# Antibody variants against Peptidase E

An arginine stands on a helix beside a run of acidic loop residues in Peptidase E from Bacillales, the target of this antibody Fv. All effects on binding are judged by a computer model of the interface, so structures and outcomes alike are calculated, not measured.

Target sequence: MESFVLEKDILYVGGGNTKNLLALWKEWGLDSILRKAWEEGVILAGLSAGAICWFEQGVTDSYGDGLEPINCLGFLKGSNCPHYDGETERRPAYHKLMETNKLHSGIALDDGVAIHYKEKEIHKIVSSRPNAKAYSVSLEKGITERELHAEYLGSE

Starting design: VH: QVQLVQSGAEVKKPGASVKVSCKASGYNIKFMIINWVRQAPGQGLEWMGWIYAYNGETNYAQKVQGRVTMTADTSTSTAYMDLRSLRSDDTAVYYCARLFFLEGGKYRSVWGQGTTVTVSS VL: DIVMTQTPLSLSVTPGQPASISCKSSQSVLHSSGYNLLYWYLQKPGQPPQLLIYKASNRASGVPDRFSGSGSGTDFTLKISRVEAEDVGIYYCMQSLKGLYTFGQGTKVEIK

A model of the two together, with the target as the first chain:
Amino acid sequence: MESFVLEKDILYVGGGNTKNLLALWKEWGLDSILRKAWEEGVILAGLSAGAICWFEQGVTDSYGDGLEPINCLGFLKGSNCPHYDGETERRPAYHKLMETNKLHSGIALDDGVAIHYKEKEIHKIVSSRPNAKAYSVSLEKGITERELHAEYLGSE
Amino acid sequence: QVQLVQSGAEVKKPGASVKVSCKASGYNIKFMIINWVRQAPGQGLEWMGWIYAYNGETNYAQKVQGRVTMTADTSTSTAYMDLRSLRSDDTAVYYCARLFFLEGGKYRSVWGQGTTVTVSS
Amino acid sequence: DIVMTQTPLSLSVTPGQPASISCKSSQSVLHSSGYNLLYWYLQKPGQPPQLLIYKASNRASGVPDRFSGSGSGTDFTLKISRVEAEDVGIYYCMQSLKGLYTFGQGTKVEIK
């Protein structure tokens, strides 16, 4: 397992059940192998569950009882909420979890938005949809959303 | 138990405005999306829009854009729908609702009892 | 706007027999999360509507298992395996893609 993972240049993690994914990785020690791979320069990428898993926390429906916080691998600081404009419940759930101190501040992404980190810092944000956005979402005196610039990759 | 209680029936003349209230009983609407849906006599359901009570963000159906304003007051746990420049075809029952939300692992809905608005000269 | 079209508009069913209602959307309501953002509501006589099915195939809280939903993309079906007297009313499909909601025109279900 370890040598197979470490010989790759890029690892892509698809969607699925975030809770089950992380539980299986921990049981087989893949979480440690993935950290070593990341530190050795293997590119880690993902979609939905596969994107959330790189952060400290994410918003998931993996528990079957609603949109809940989940602790993830913690390679990237803060929390992540995907599907921000695509599922109406996402934004209220993210705000409520953050205000009640069940989630750290973090990054929310509309559908079609991709975020690229170099090491632990945001390098670039791009979008496949002209009106799709990313947000920095934080708890101060209340919830604050700050729009992050996303470069639209289409012709419009 | 959560209930949405609406203000009483209204009779209005064309050109007037109406403001319908929707109070959440037993809960605060702070992190809720409150929808407004109307139903003209003998007709189907027509979505008018929603408000996210926390930040006042709204989204309105095209058909009522420009004539409707939705607001919320989290301190009184009340949402409002203000419809201006009333016409006879605005005669309907107006519902506030949480159309779908997760509770205990399953979705449910909660609807107000409805407010009849009659527009006649 | 996404138009939701229901067929039939009216249905008369013998008690204990099945019923089936079609809902077609003018655009796909399949979200990138893998879920169809498609819902079914029942409005019983003299009552506000109530949620029956969410995300195309999941029963809402308290809904009997004789109700089932299926379909994907643009074509959806609500089935009642055995219609009971309490099932009379008007059934609506609704989509919630991108926060702009639209209802179908409704299907009235009556008992013969």

Numbering is sequential along each chain rather than by an antibody scheme. Binder residues are marked heavy or light, and all others belong to the target. Each mutant is compared with the parent, the best design so far.

## Mutant 1

The edits are heavy Leu102 to Phe in CDR-H3 and light Ser32 to Leu in CDR-L1. The old leucine grazes Gly66, and the serine hydrogen-bonds to Asp111. The predicted effect is positive, and both edits carry forward.

Heavy Phe102 lies against Asp65 and Gly66, light Leu32 rests on Asp111, and light Lys55 gains a salt bridge to Glu87. Broader coverage of the loops may help, though neither edit can be credited alone.

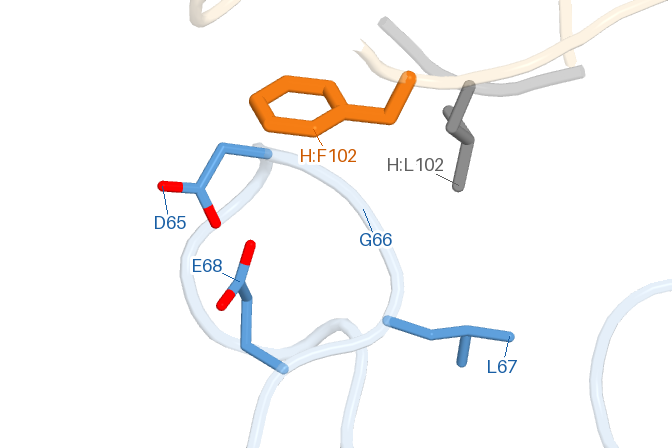
Heavy Leu102 to Phe near Asp65 and Gly66, with the old side chain gray, the new one orange and target residues blue. Only one of the repeated predictions is pictured each time, with dashes for its possible hydrogen bonds; the text goes by what most predictions agree on, which may be fewer bonds.

## Mutant 2

Light Lys98 to His changes a CDR-L3 residue whose backbone hydrogen-bonds to that of Gly86. With a positive predicted effect, this mutant becomes the parent.

Histidine keeps that bond, fits against Asp85 and Gly86, and hydrogen-bonds to Asp111. A compact polar ring probably suits this spot better than a long, flexible cation, although contacts around Glu87 and Glu89 also rearrange.

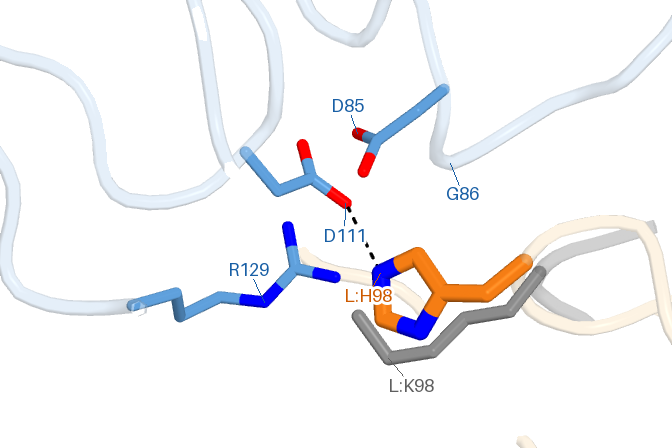
Light Lys98 to His among Asp85, Gly86, Asp111 and Arg129.

## Mutant 3

Light Asn58 to His replaces a CDR-L2 residue that only brushes Asp65. The predicted effect is neutral, and the parent stays. Histidine finds no lasting partner, which suggests a peripheral position.

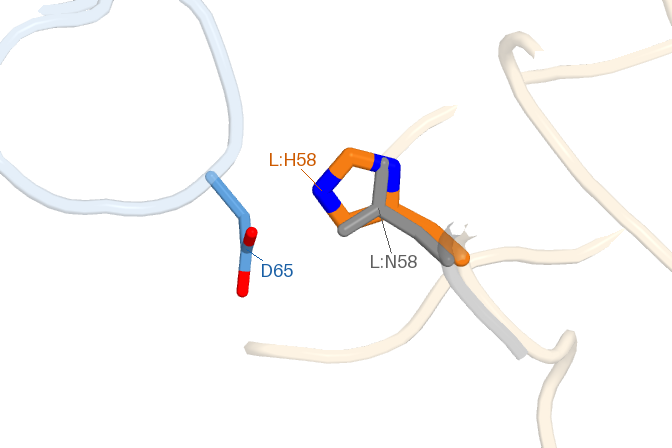
Light Asn58 to His, shown with Asp65.

## Mutant 4

Light Gly99 to Tyr adds a ring in CDR-L3, where glycine lightly meets Asp85 and Thr88. The predicted effect is strongly negative, and the edit is dropped.

Tyrosine presses against both residues and hydrogen-bonds to the Tyr84 backbone, but the binder shifts on the target. The original arrangement probably lacks room for the ring.

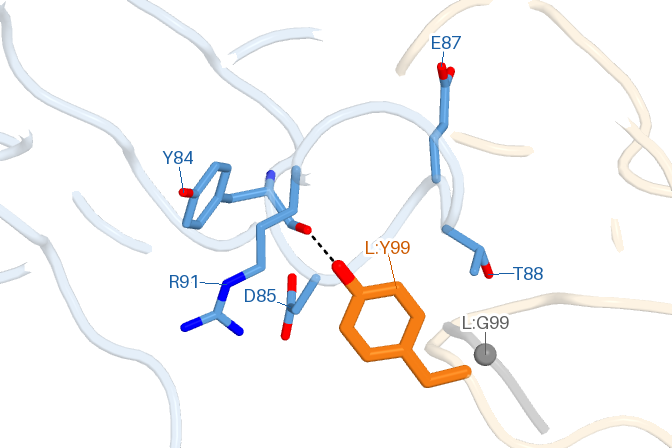
Light Gly99 to Tyr beside Tyr84, Asp85 and Thr88.

## Mutant 5

Heavy Phe31 to Gln removes a CDR-H1 ring lying along His95, Lys96 and Glu99 on the helix. The parent is kept, as the predicted effect is negative.

Glutamine touches Lys96 and hydrogen-bonds to Glu99, but loses His95. The new bond apparently cannot replace the ring's broad contact.

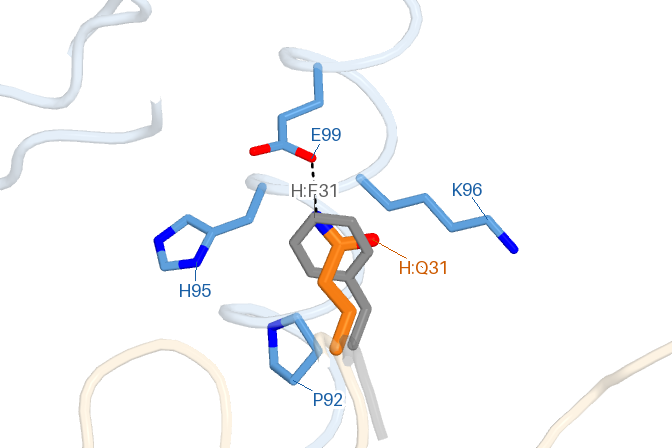
Heavy Phe31 to Gln alongside His95, Lys96 and Glu99.

## Mutant 6

Heavy Trp50 to Tyr and heavy Tyr52 to Leu both fall in CDR-H2. The tryptophan contacts Thr88, while the original tyrosine covers Arg91, Pro92 and His95 and hydrogen-bonds to that histidine. Together they have a negative predicted effect, and neither is kept.

Heavy Tyr50 still reaches Thr88, but heavy Leu52 holds only Arg91 and Pro92. Losing His95 is a plausible cause, though the pairing leaves this unresolved.

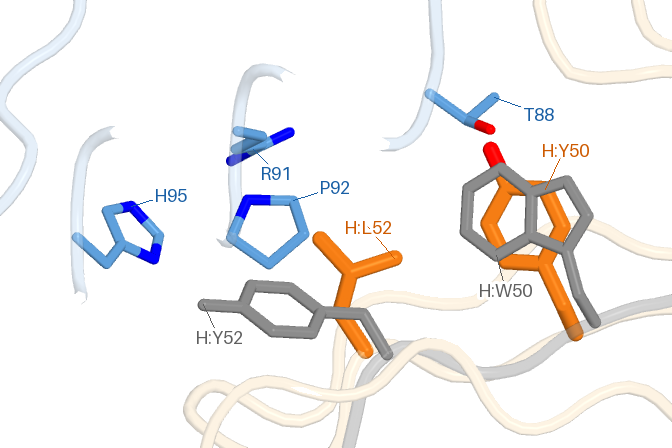
Heavy Trp50 to Tyr and heavy Tyr52 to Leu, with Thr88, Arg91, Pro92 and His95.

## Mutant 7

Heavy Phe31 to His changes the ring on the helix, and heavy Tyr54 to Thr removes a CDR-H2 ring that touches Ile143 and bonds to its backbone. The prediction is essentially unchanged, so the parent stands.

Histidine preserves the helix contacts, including His95, and hydrogen-bonds to Glu99, while threonine loses the target. Either the Ile143 contact is dispensable or gains offset it, such as heavy Tyr107 reaching Glu89.

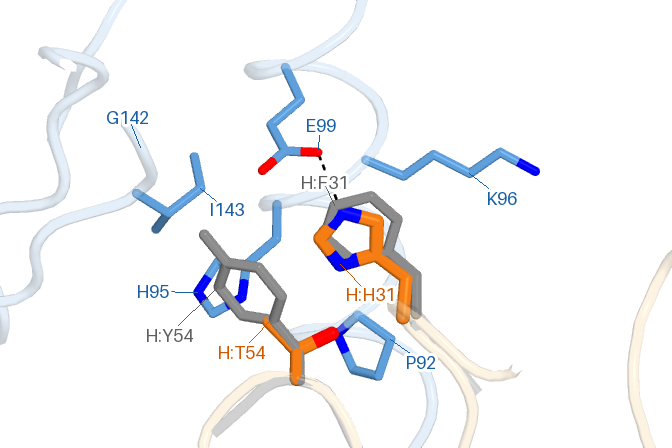
Heavy Phe31 to His and heavy Tyr54 to Thr, with His95, Lys96, Glu99 and Ile143.

## Mutant 8

Light Asn58 to Phe returns to the faint contact with Asp65. Its predicted effect is neutral, and asparagine remains. Like histidine, phenylalanine makes no stable contact, again suggesting an edge position.

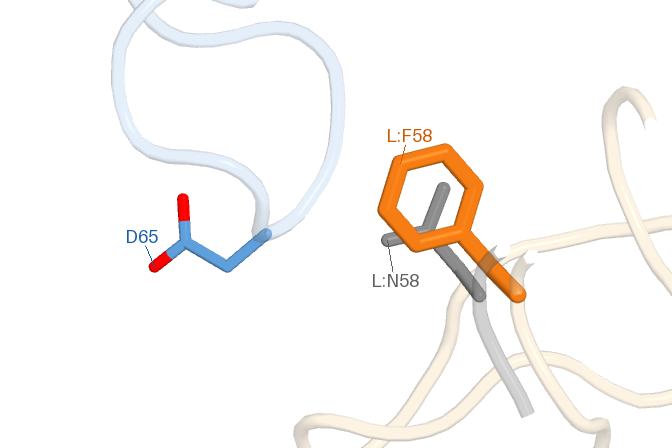
Light Asn58 to Phe, shown with Asp65.

## Mutant 9

Heavy Phe102 to Lys replaces the ring over Asp65 and Gly66. The predicted effect is negligible, leaving the parent in place.

Lysine covers both residues plus Gly64, whose backbone it hydrogen-bonds. A long side chain seems able to stand in for the ring here.

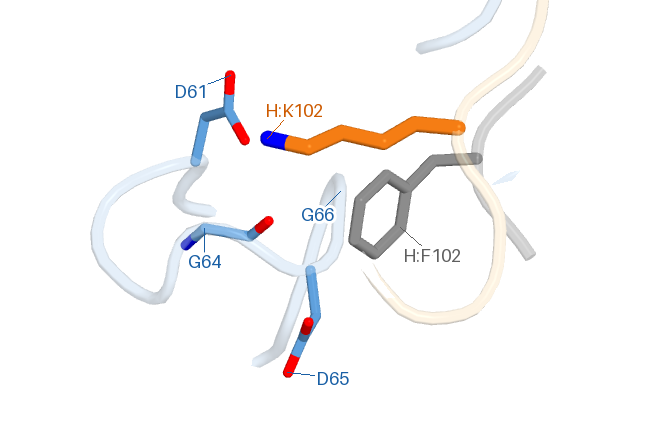
Heavy Phe102 to Lys near Gly64, Asp65 and Gly66.

## Mutant 10

Light His31 to Lys alters a CDR-L1 residue nestled among His83, Gly86, Glu87 and Asp111, with a hydrogen bond to Asp111. A large negative predicted effect rules it out.

Lysine forms a salt bridge with Asp111 but gives up the ring's other contacts. Shape appears to matter more than complementary charge.

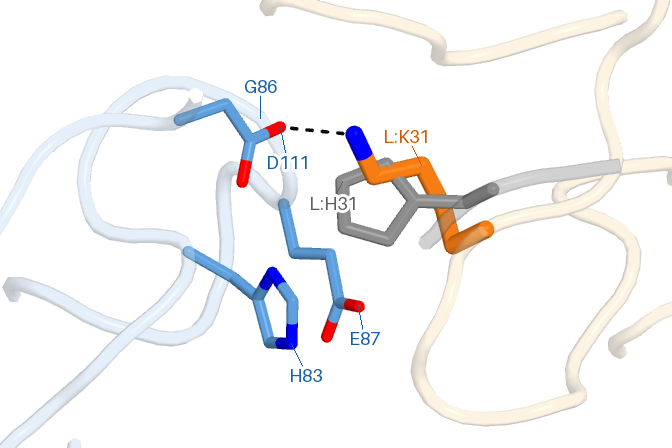
Light His31 to Lys among His83, Gly86, Glu87 and Asp111.

## Mutant 11

Light Ser96 to Lys and light Leu97 to Val change CDR-L3 neighbors that skim Gly86, with the serine also near Thr88. The pair is neutral in prediction and is not retained.

Light Lys96 forms a salt bridge with Glu89, and valine stays marginal. Light Lys55 trades its bridges to Glu87 and Glu89 for one to Asp61, so charge pairs may simply be redistributed.

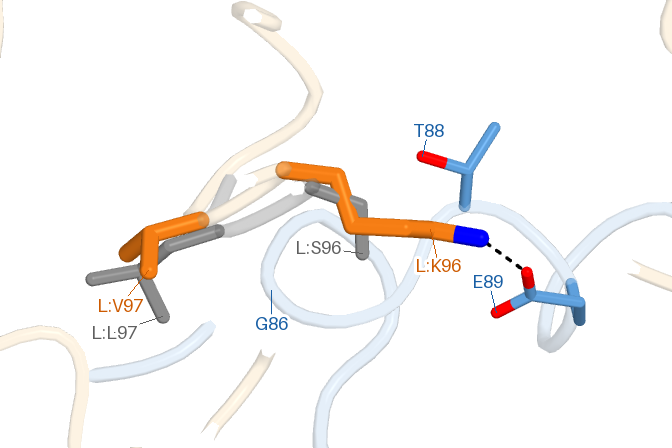
Light Ser96 to Lys and light Leu97 to Val, with Gly86, Thr88 and Glu89.

## Mutant 12

Heavy Glu57 to Leu removes a CDR-H2 salt bridge to Arg91, and light His98 to Gly removes the ring contacting Asp85, Gly86 and Asp111. The net predicted effect is neutral, and the parent holds.

Leucine leans on Arg91, glycine keeps only faint contact, and light Ser33 regains a hydrogen bond to Glu87. Gains may mask the histidine's loss, or part of its earlier benefit may come from removing lysine.

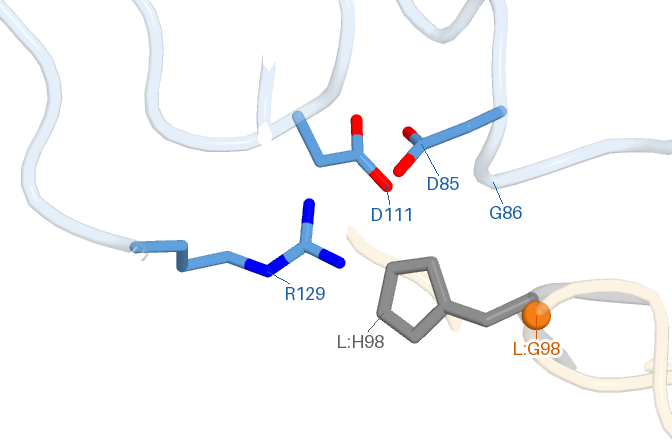
Light His98 to Gly near Asp85, Gly86 and Asp111.

## Mutant 13

Light His31 to Asp replaces the ring between His83, Gly86, Glu87 and Asp111, while light Tyr35 to His changes a CDR-L1 contact with Asp61. The predicted effect is negative, so both are discarded.

Light His35 hydrogen-bonds to Asp61, but light Asp31 sits close to the similarly charged Glu87. Repulsion and lost ring contacts are likely costs, though the edits are not separated.

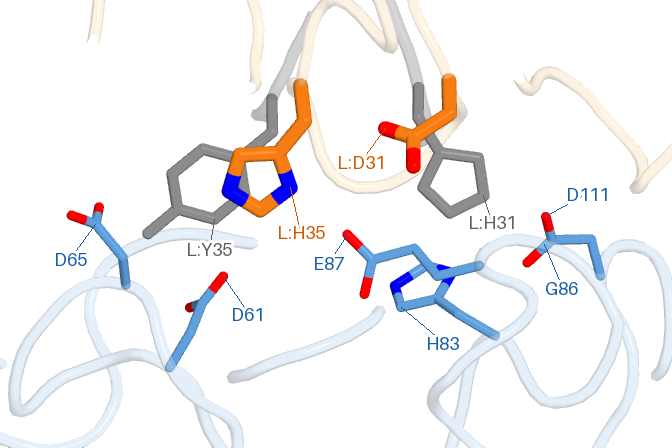
Light His31 to Asp and light Tyr35 to His, with Asp61, His83, Glu87 and Asp111.

## Mutant 14

Heavy Glu57 to Leu again removes the Arg91 salt bridge, now alongside light Tyr35 to Asn, which replaces the ring against Asp61. The predicted effect is positive, and both edits enter the parent.

Leucine lies along Arg91, and asparagine hydrogen-bonds to Asp61 and Glu87. Light Ser33 also bonds to Glu87, and heavy Tyr107 to Glu89. This network of neutral donors may explain the gain, but neither edit is tested alone.

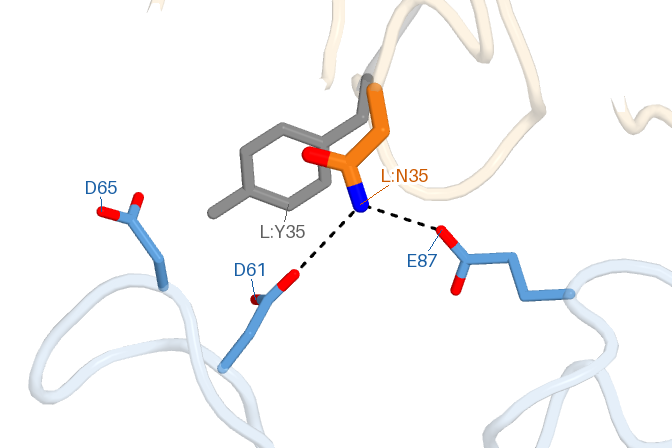
Light Tyr35 to Asn beside Asp61, Asp65 and Glu87.

## The resulting design

Mutant 14 is the overall best, with a confidently modelled interface and a strongly positive predicted effect relative to the start. It carries heavy Leu57 and Phe102, and light Leu32, Asn35 and His98.

Final sequence: VH: QVQLVQSGAEVKKPGASVKVSCKASGYNIKFMIINWVRQAPGQGLEWMGWIYAYNGLTNYAQKVQGRVTMTADTSTSTAYMDLRSLRSDDTAVYYCARLFFFEGGKYRSVWGQGTTVTVSS VL: DIVMTQTPLSLSVTPGQPASISCKSSQSVLHLSGNNLLYWYLQKPGQPPQLLIYKASNRASGVPDRFSGSGSGTDFTLKISRVEAEDVGIYYCMQSLHGLYTFGQGTKVEIK

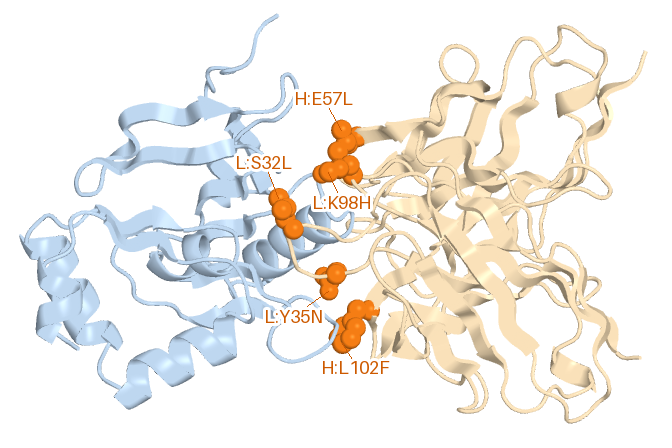
The whole final complex, with the target pale blue, the binder pale orange and side chains that differ from the start as orange spheres.

## What the target wants

Along the helix, the predictions favor rings that reach His95: Phe, or possibly His, at heavy 31, and Tyr at heavy 52 alongside heavy Trp50. Arg91 accepts leucine at heavy 57 without needing a salt bridge.

Against the acidic loops, they favor histidine at light 31 and 98 and, in combination with heavy Leu57, a small neutral donor at light 35. Heavy 102 takes Phe or Lys across Asp65 and Gly66, while light 58 makes little difference.

The predictions argue against bulk at light 99, Lys or Asp at light 31, and giving up a well-fitted ring just to gain a hydrogen bond or salt bridge.